Scientist: What surface does this minibinder cover on its target, the HEAT repeat-containing protein from Paenibacillaceae? Here are the sequences.

Target: MTSREDEIDDAVMDLSKFDDDQVIQILMKVANDVSFDYMIRASAGESLAEIWLRTSSIDFIQLGSLSEVALNEALSLIKSKRISWYKTFLELFPLKVV

Starting binder: MTEKEELEREKEQIKASLKLEIALVRKALENGTPEKRALLSKIEEAYKSLDKAKVESKEDMEKFKKELDKLNELFDEVMQ

In silico complex, binder last:
């Protein structure tokens, strides 16, 4: 990953401490843009999950719309921290989980 | 949380969002035209100015957001 990609990844991770809707939308955009390295997309998924877990507020449709790499990273954290959300997601979107 | 703490949080959120946007533009313009790279330099200078601004009152935040609007116009121009 280049120094420009490191910079982007760091900025994506730094956004996890906020919960504003525009931050969520920025992170969703990054998570779903395949032009970004898979590590950056994974970091966006993790930051989204951190925000949702901290605020106890999640939109399962929004979670399910994440690209595979971002979704897997978000689900890993959700499974670890809030198993009930993980189980609910499996019920709603059984074909998205391996 | 006090009004001052709320304003500081809002300023910090805006700055963090701008840092990501600037990083994205820098990446996109690695091979950009001299004209577009000059716009990026103006964006970076405007960001430094916003970062230095003290935001301790609602009046300060209003002034900050007016300068932010000018910066967003530069983002729109560079991305057209």
């Amino acid at each position: 990953m280049t120094s420009r990609e490191d910079e982007i990844d760091d900025a994506v991770m730094d956004l996890s401490k906020f919960d504003d809707d525009q931050v969520i939308q920025i992170l969703m955009k990054v998570a779903n843009d395949v032009s970004f390295d898979y590590m950056i997309r994974a970091s966006a998924g993790e930051s989204l999950a951190e925000i949702w877990l901290r605020t106890s507020s999640i939109d399962f449709i929004q979670l399910g719309s994440l690209s595979e790499v971002a979704l897997n990273e978000a689900l890993s954290l959700i499974k670890s921290k809030r198993i009930s959300w993980y189980k609910t997601f499996l019920e709603l979107f059984p074909l998205k989980v391996v | 949380m006090t009004e001052k703490e709320e304003l500081e949080r809002e300023k910090e959120q805006i700055k963090a969002s701008l840092k990501l946007e600037i990083a994205l533009v820098r990446k996109a313009l690695e091979n950009g035209t001299p004209e577009k790279r000059a716009l990026l330099s103006k964006i970076e200078e405007a960001y430094k100015s916003l970062d230095k601004a003290k935001v301790e009152s609602k009046e300060d935040m209003e002034k900050f957001k007016k300068e932010l609007d000018k910066l967003n116009e530069l983002f729109d121009e560079v991305m057209q």

Colleague: It covers a hydrophobic strip with acidic edges. The target's helices supply Ile8, Ala11, Val12, Leu15 and Val23, and its loops add Phe18 and Phe36. Target Glu7 and Arg4 lie at one end, Asp20 at the other. The 80-residue binder lays its first helix along this strip. All the structures and outcomes we discuss are computed predictions, and none is measured.

Scientist: How does a candidate with the binder substitutions Gln13→Asn and Leu20→Ala fare?

Colleague: Both sit in the first helix. Gln13 touches target Phe18, Asp20 and Val23 and hydrogen-bonds to Gln22, while Leu20 rests on target Ala11, Val12 and Leu15. The candidate ranks far worse than the reference, our best design so far, which is now the starting one. It has no reliable predicted placement. Shorter side chains may leave gaps, but either substitution could be responsible.

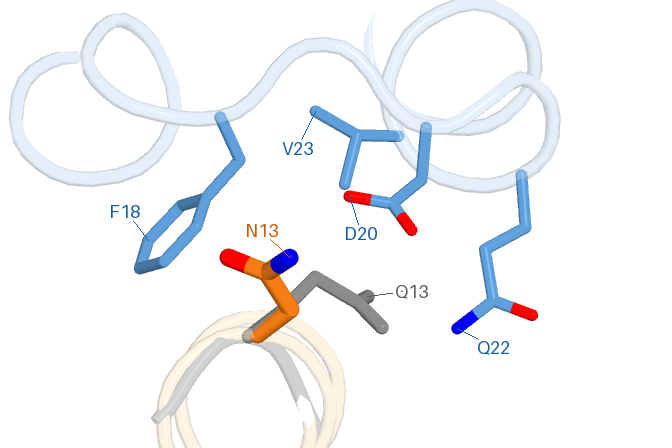
Gln13→Asn, laid onto the earlier design's pose, with the old side chain gray, the new one orange, and target Phe18, Asp20, Gln22 and Val23 blue. Each close-up shows one of several predicted models, with close polar atoms joined by dashes; the description keeps to bonds found in a majority of the models.

Scientist: What about Leu68→Phe?

Colleague: Leu68, in the binder's third helix, has no consistent contact with the target. This ranks far worse, and the binder's position becomes uncertain. The contacts don't explain why.

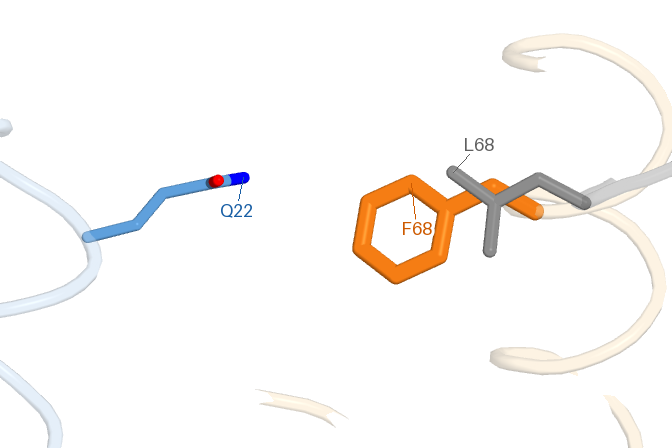
Leu68→Phe near target Gln22.

Scientist: And Ala16→Gly together with Lys27→Phe?

Colleague: In the first helix, Ala16 lies against target Phe18, and Lys27 against target Ile8. The pair ranks worse. Gly16 only grazes target Leu15 and Phe18, although Phe27 reaches target Arg4, Glu5, Ile8 and Phe36. Glycine may loosen the helix, but its effect can't be separated from the phenylalanine's.

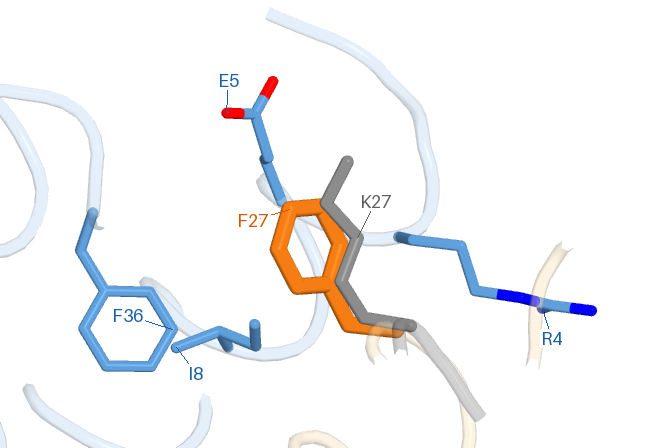
Lys27→Phe with target Arg4, Glu5, Ile8 and Phe36.

Scientist: What does Gln13→Asp do?

Colleague: It replaces the glutamine that hydrogen-bonds to target Gln22 beside Asp20. The result ranks far worse, with no dependable bound arrangement. A negative charge so near the target's aspartate is probably repelled.

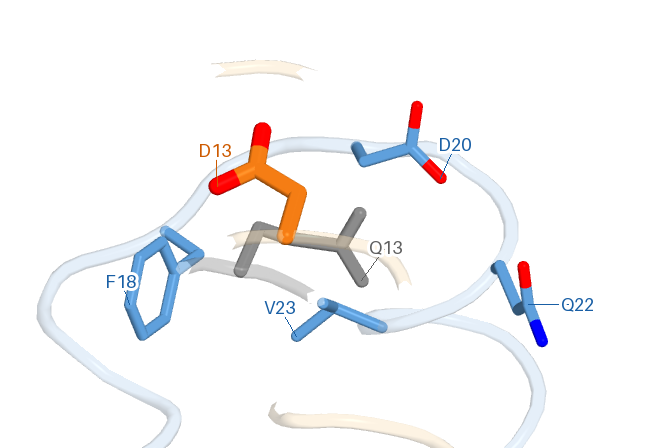
Gln13→Asp with target Phe18, Asp20, Gln22 and Val23.

Scientist: How about Arg9→Lys?

Colleague: Arg9, early in the first helix, forms a salt bridge with target Asp20. Lysine ranks far worse, and the prediction can't place the binder with confidence. The charge is unchanged, so arginine's reach and its broader hydrogen-bonding group may be what matter.

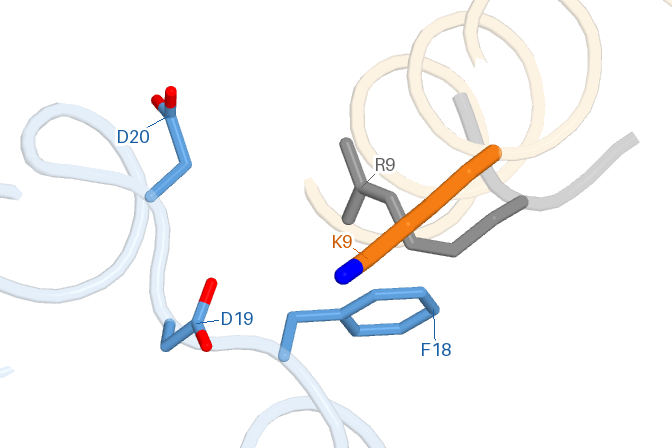
Arg9→Lys beside target Phe18, Asp19 and Asp20.

Scientist: And Gln13→Ser?

Colleague: The glutamine again starts among target Phe18, Asp20, Gln22 and Val23. This candidate ranks better and becomes the reference. Ser13 keeps contact with target Phe18 and hydrogen-bonds to Asp20, which plausibly welcomes a neutral hydroxyl donor. Binder Arg9 trades its salt bridge for a hydrogen bond to the backbone of target Lys17, and comes near the like-charged target Arg54.

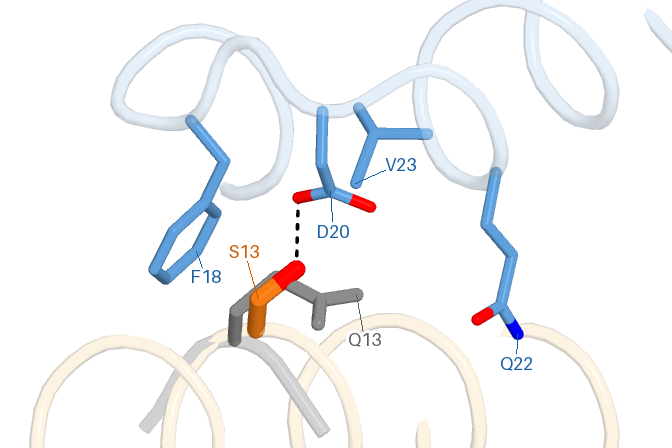
Gln13→Ser with target Phe18, Asp20, Gln22 and Val23.

Scientist: With Ser13 carried forward, what comes of Leu20→Ile plus Lys27→Arg?

Colleague: Here Leu20 touches target Ala11, Val12 and Ile26, and Lys27 meets target Arg4 and Ile8. Together the substitutions rank far worse, leaving no trustworthy model of the complex. Isoleucine's branch near the backbone might fit poorly, or arginine might be repelled by target Arg4; neither is isolated.

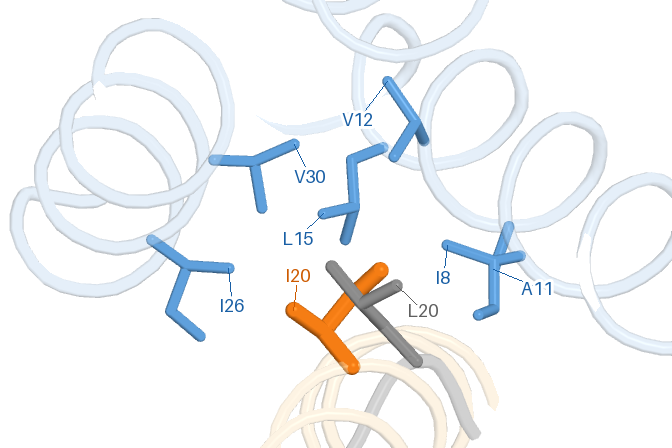
Leu20→Ile among target Ile8, Ala11, Val12, Leu15, Ile26 and Val30.

Scientist: What happens with Lys52→Asn?

Colleague: Lys52 is in the second helix, without lasting target contact. The ranking is about the same, so the reference stays. Asn52 is also off the interface, which likely explains that, though binder Arg26 picks up packing against target Glu7.

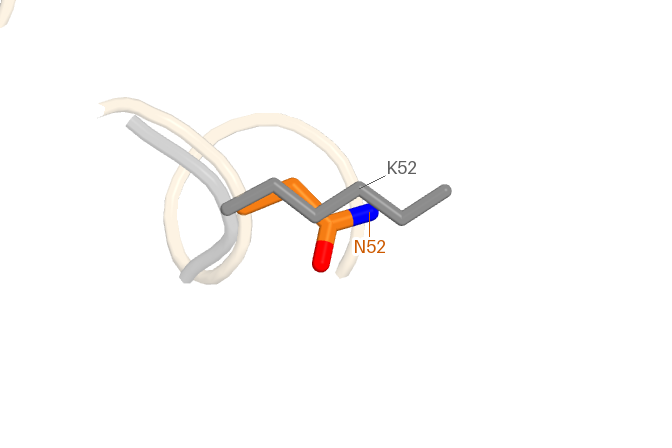
Lys52→Asn, with no target residue close enough to draw.

Scientist: And Ala23→Val?

Colleague: Ala23, in the first helix, sits against target Glu7 and Ile8. Valine ranks far worse, and no clear docking emerges. The helices probably approach too closely here for a branched side chain.

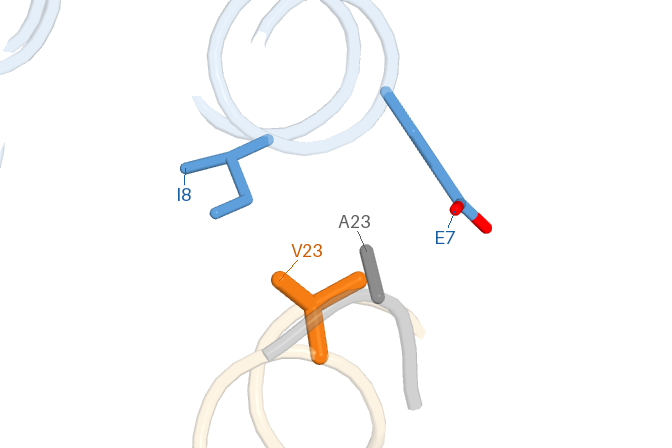
Ala23→Val beside target Glu7 and Ile8.

Scientist: What about Ala16→Glu with Ala23→Phe?

Colleague: Ala16 contacts target Phe18, and Ala23 contacts target Glu7 and Ile8. This candidate ranks far worse and lacks a credible placement. Either larger residue could crowd the interface, and glutamate also brings negative charge toward an acidic surface.

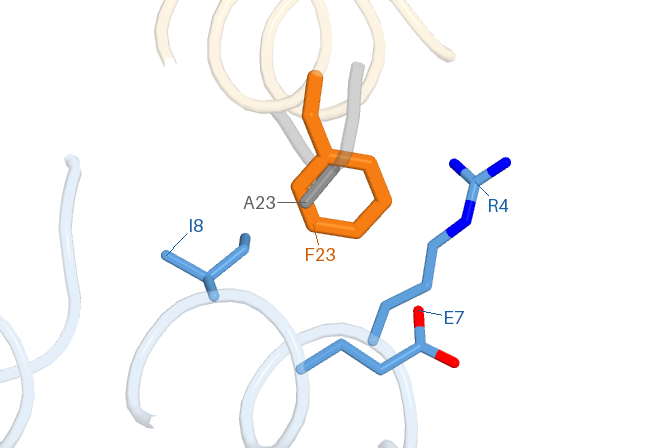
Ala23→Phe with target Arg4, Glu7 and Ile8.

Scientist: And Ala23→His on its own?

Colleague: That replaces the same alanine against target Glu7 and Ile8, and it ranks far worse. His23 touches Glu7 but loses Ile8, and binder Glu30 leaves target Arg4. As with valine, too little room seems the likely cause.

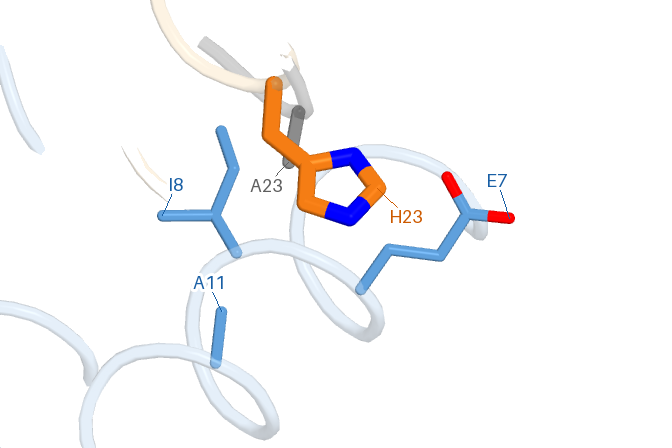
Ala23→His with target Glu7, Ile8 and Ala11.

Scientist: How do Ser17→Ile and Leu68→Phe do together?

Colleague: Ser17, in the first helix, just brushes target Leu15, Val23 and Ile26, while Leu68 has no regular target partner. The pair ranks better, and both enter the reference. Ile17 packs against target Gln22 and Val23, and Phe68 skims Gln22. Isoleucine may fill an underused hydrophobic space. Still, it never appears alone, and Phe68's earlier poor showing is in a different background, so the credit stays with the pair.

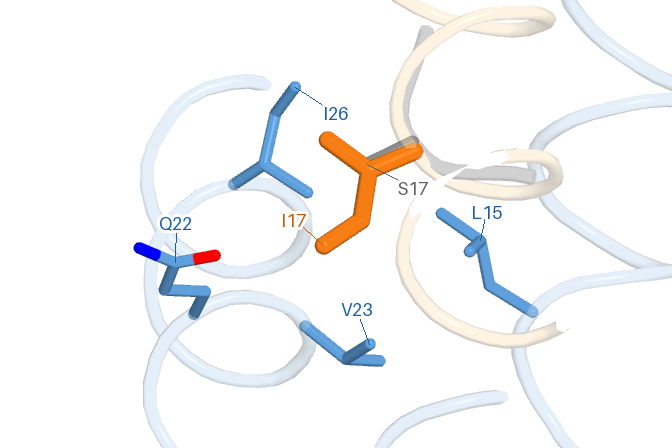
Ser17→Ile among target Leu15, Gln22, Val23 and Ile26.

Scientist: What about Ser13→Tyr and Met79→Trp?

Colleague: Ser13 touches target Phe18 and hydrogen-bonds to Asp20; Met79, in the third helix, makes no stable target contact. The candidate ranks about level and isn't kept. Tyr13 contacts target Phe18, Asp20 and Val23 and hydrogen-bonds to Gln22, while Trp79 stays off the interface. Binder Arg9 regains its salt bridge, but binder Glu12 and Ile17 lose packing, so gains and losses may cancel.

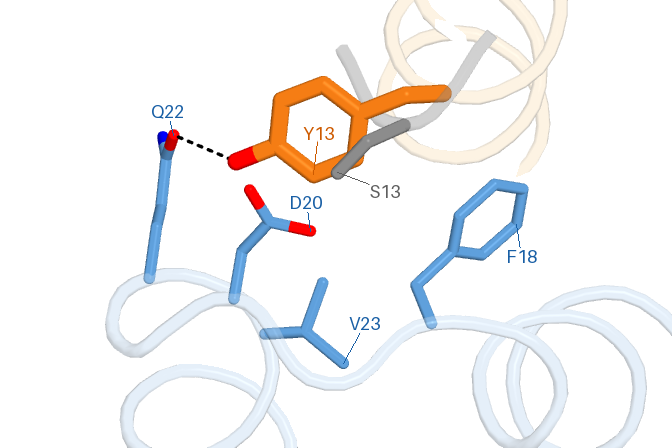
Ser13→Tyr with target Phe18, Asp20, Gln22 and Val23.

Scientist: And Ala16→Val?

Colleague: The alanine rests on target Phe18. With valine, the design ranks far worse. Val16 reaches target Asp14 and Leu15 as well as Phe18, but binder Leu20 shifts from target Leu15 toward Ile8, and binder Arg26 loses its salt bridge to target Glu7. The added bulk seems to push the helix out of position.

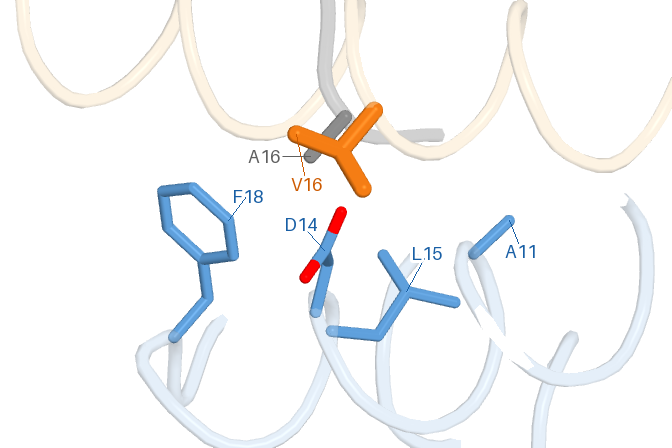
Ala16→Val with target Ala11, Asp14, Leu15 and Phe18.

Scientist: What comes of Arg26→Ile plus Asp76→Ser?

Colleague: Arg26, late in the first helix, pairs with target Glu7 and lies against target Arg4 despite their like charges. Asp76, in the third helix, grazes target Lys29. This ranks far worse. Ile26 retains only the Arg4 contact, Ser76 has no steady partner, and binder Leu20 loses target Leu15. Losing positive charge near Glu7 is a plausible cause, though the substitutions aren't separated.

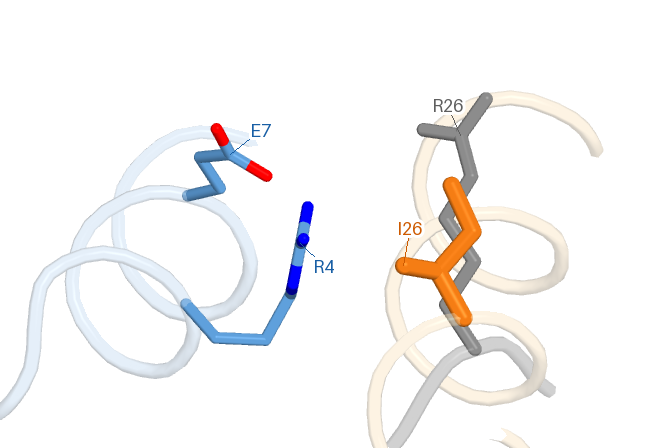
Arg26→Ile beside target Arg4 and Glu7.

Scientist: How about Leu20→Phe?

Colleague: In this reference, Leu20 contacts target Ala11, Val12, Leu15 and Ile26. Phenylalanine ranks better and is carried forward. It gives up target Leu15, keeps the others, and adds target Ile8 and Val30. The larger ring probably fills the hydrophobic groove between the target's helices more fully.

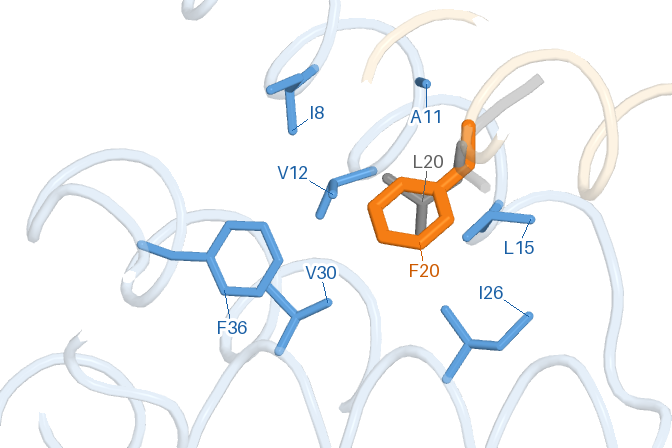
Leu20→Phe among target Ile8, Ala11, Val12, Leu15, Ile26, Val30 and Phe36.

Scientist: And Glu12→Lys?

Colleague: Glu12, in the first helix, leans on target Phe18. The ranking hardly moves, so the reference stands. Lys12 makes the same contact, suggesting that charge matters little here.

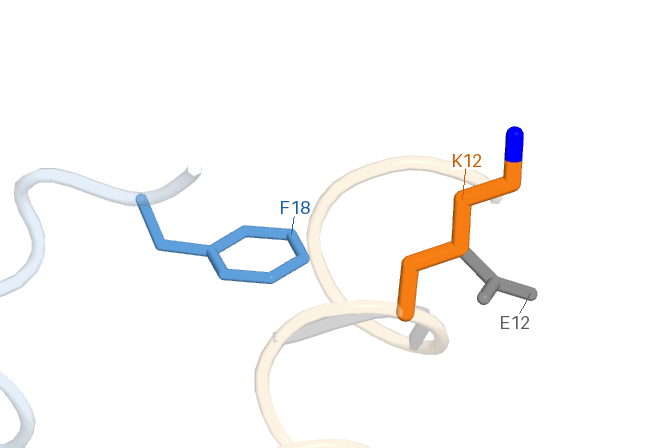
Glu12→Lys beside target Phe18.

Scientist: What does Phe20→Tyr do?

Colleague: Phe20 sits among target Ile8, Ala11, Val12, Ile26 and Val30. Tyrosine ranks about the same, and phenylalanine stays. Tyr20 retains target Val12, Ile26 and Val30, so the ring apparently preserves enough packing despite its polar hydroxyl.

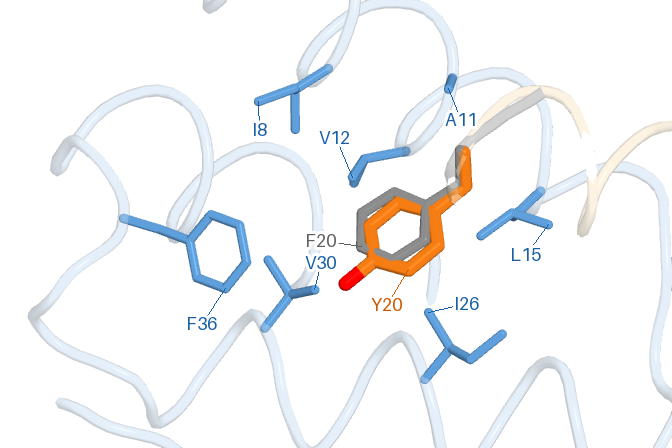
Phe20→Tyr among target Ile8, Ala11, Val12, Leu15, Ile26, Val30 and Phe36.

Scientist: And Glu12→Gly?

Colleague: This removes the side chain lying against target Phe18. The candidate ranks roughly even with the reference and isn't adopted. Gly12 scarcely reaches Phe18, so that contact looks dispensable.

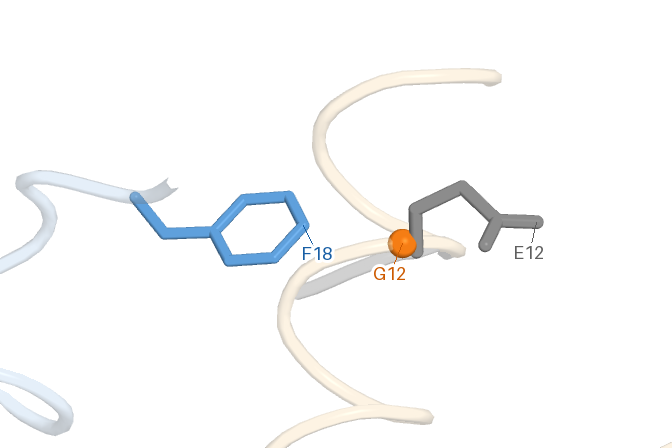
Glu12→Gly beside target Phe18.

Scientist: Which design is best overall?

Colleague: The one carrying Gln13→Ser, Ser17→Ile, Leu20→Phe and Leu68→Phe. It ranks far better than the start, and its interface is predicted with confidence.

Its sequence is: MTEKEELEREKESIKAILKFEIALVRKALENGTPEKRALLSKIEEAYKSLDKAKVESKEDMEKFKKEFDKLNELFDEVMQ

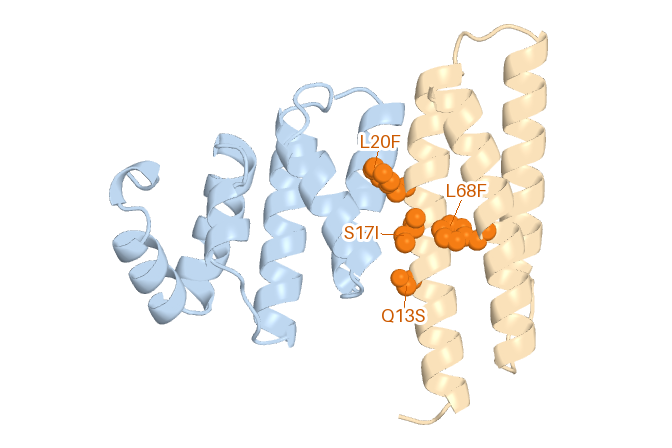
The whole final complex, with the target pale blue, the binder pale orange, and side chains that differ from the start as orange spheres.

Scientist: So what does this target want from a binder?

Colleague: The predictions favor a helix that alternates bulk with close approach. At binder position 20 they favor an aromatic ring, phenylalanine or tyrosine, reaching target Val12, Ile26 and Val30. On either side they favor alanine at binder positions 16 and 23, against target Phe18 and Ile8 respectively. Binder Ile17, favored together with Phe68, extends the packing to target Val23, and the unchanged binder Leu24 covers target Ile8 and Phe36.

At the acidic loop, they favor a neutral hydrogen-bond donor, serine, at binder position 13 facing target Asp20, and arginine over lysine at binder position 9, which pairs with target Asp19 in the final model. That model also pairs binder Lys19 with target Asp14. Binder Arg26 seems worth keeping, although the evidence comes from a double substitution and the final model lacks its salt bridge. Binder positions 12 and 52 appear tolerant.

The predictions argue against aspartate at binder position 13 and larger side chains at 16 or 23, where even added contacts can come at the expense of the whole helix's fit.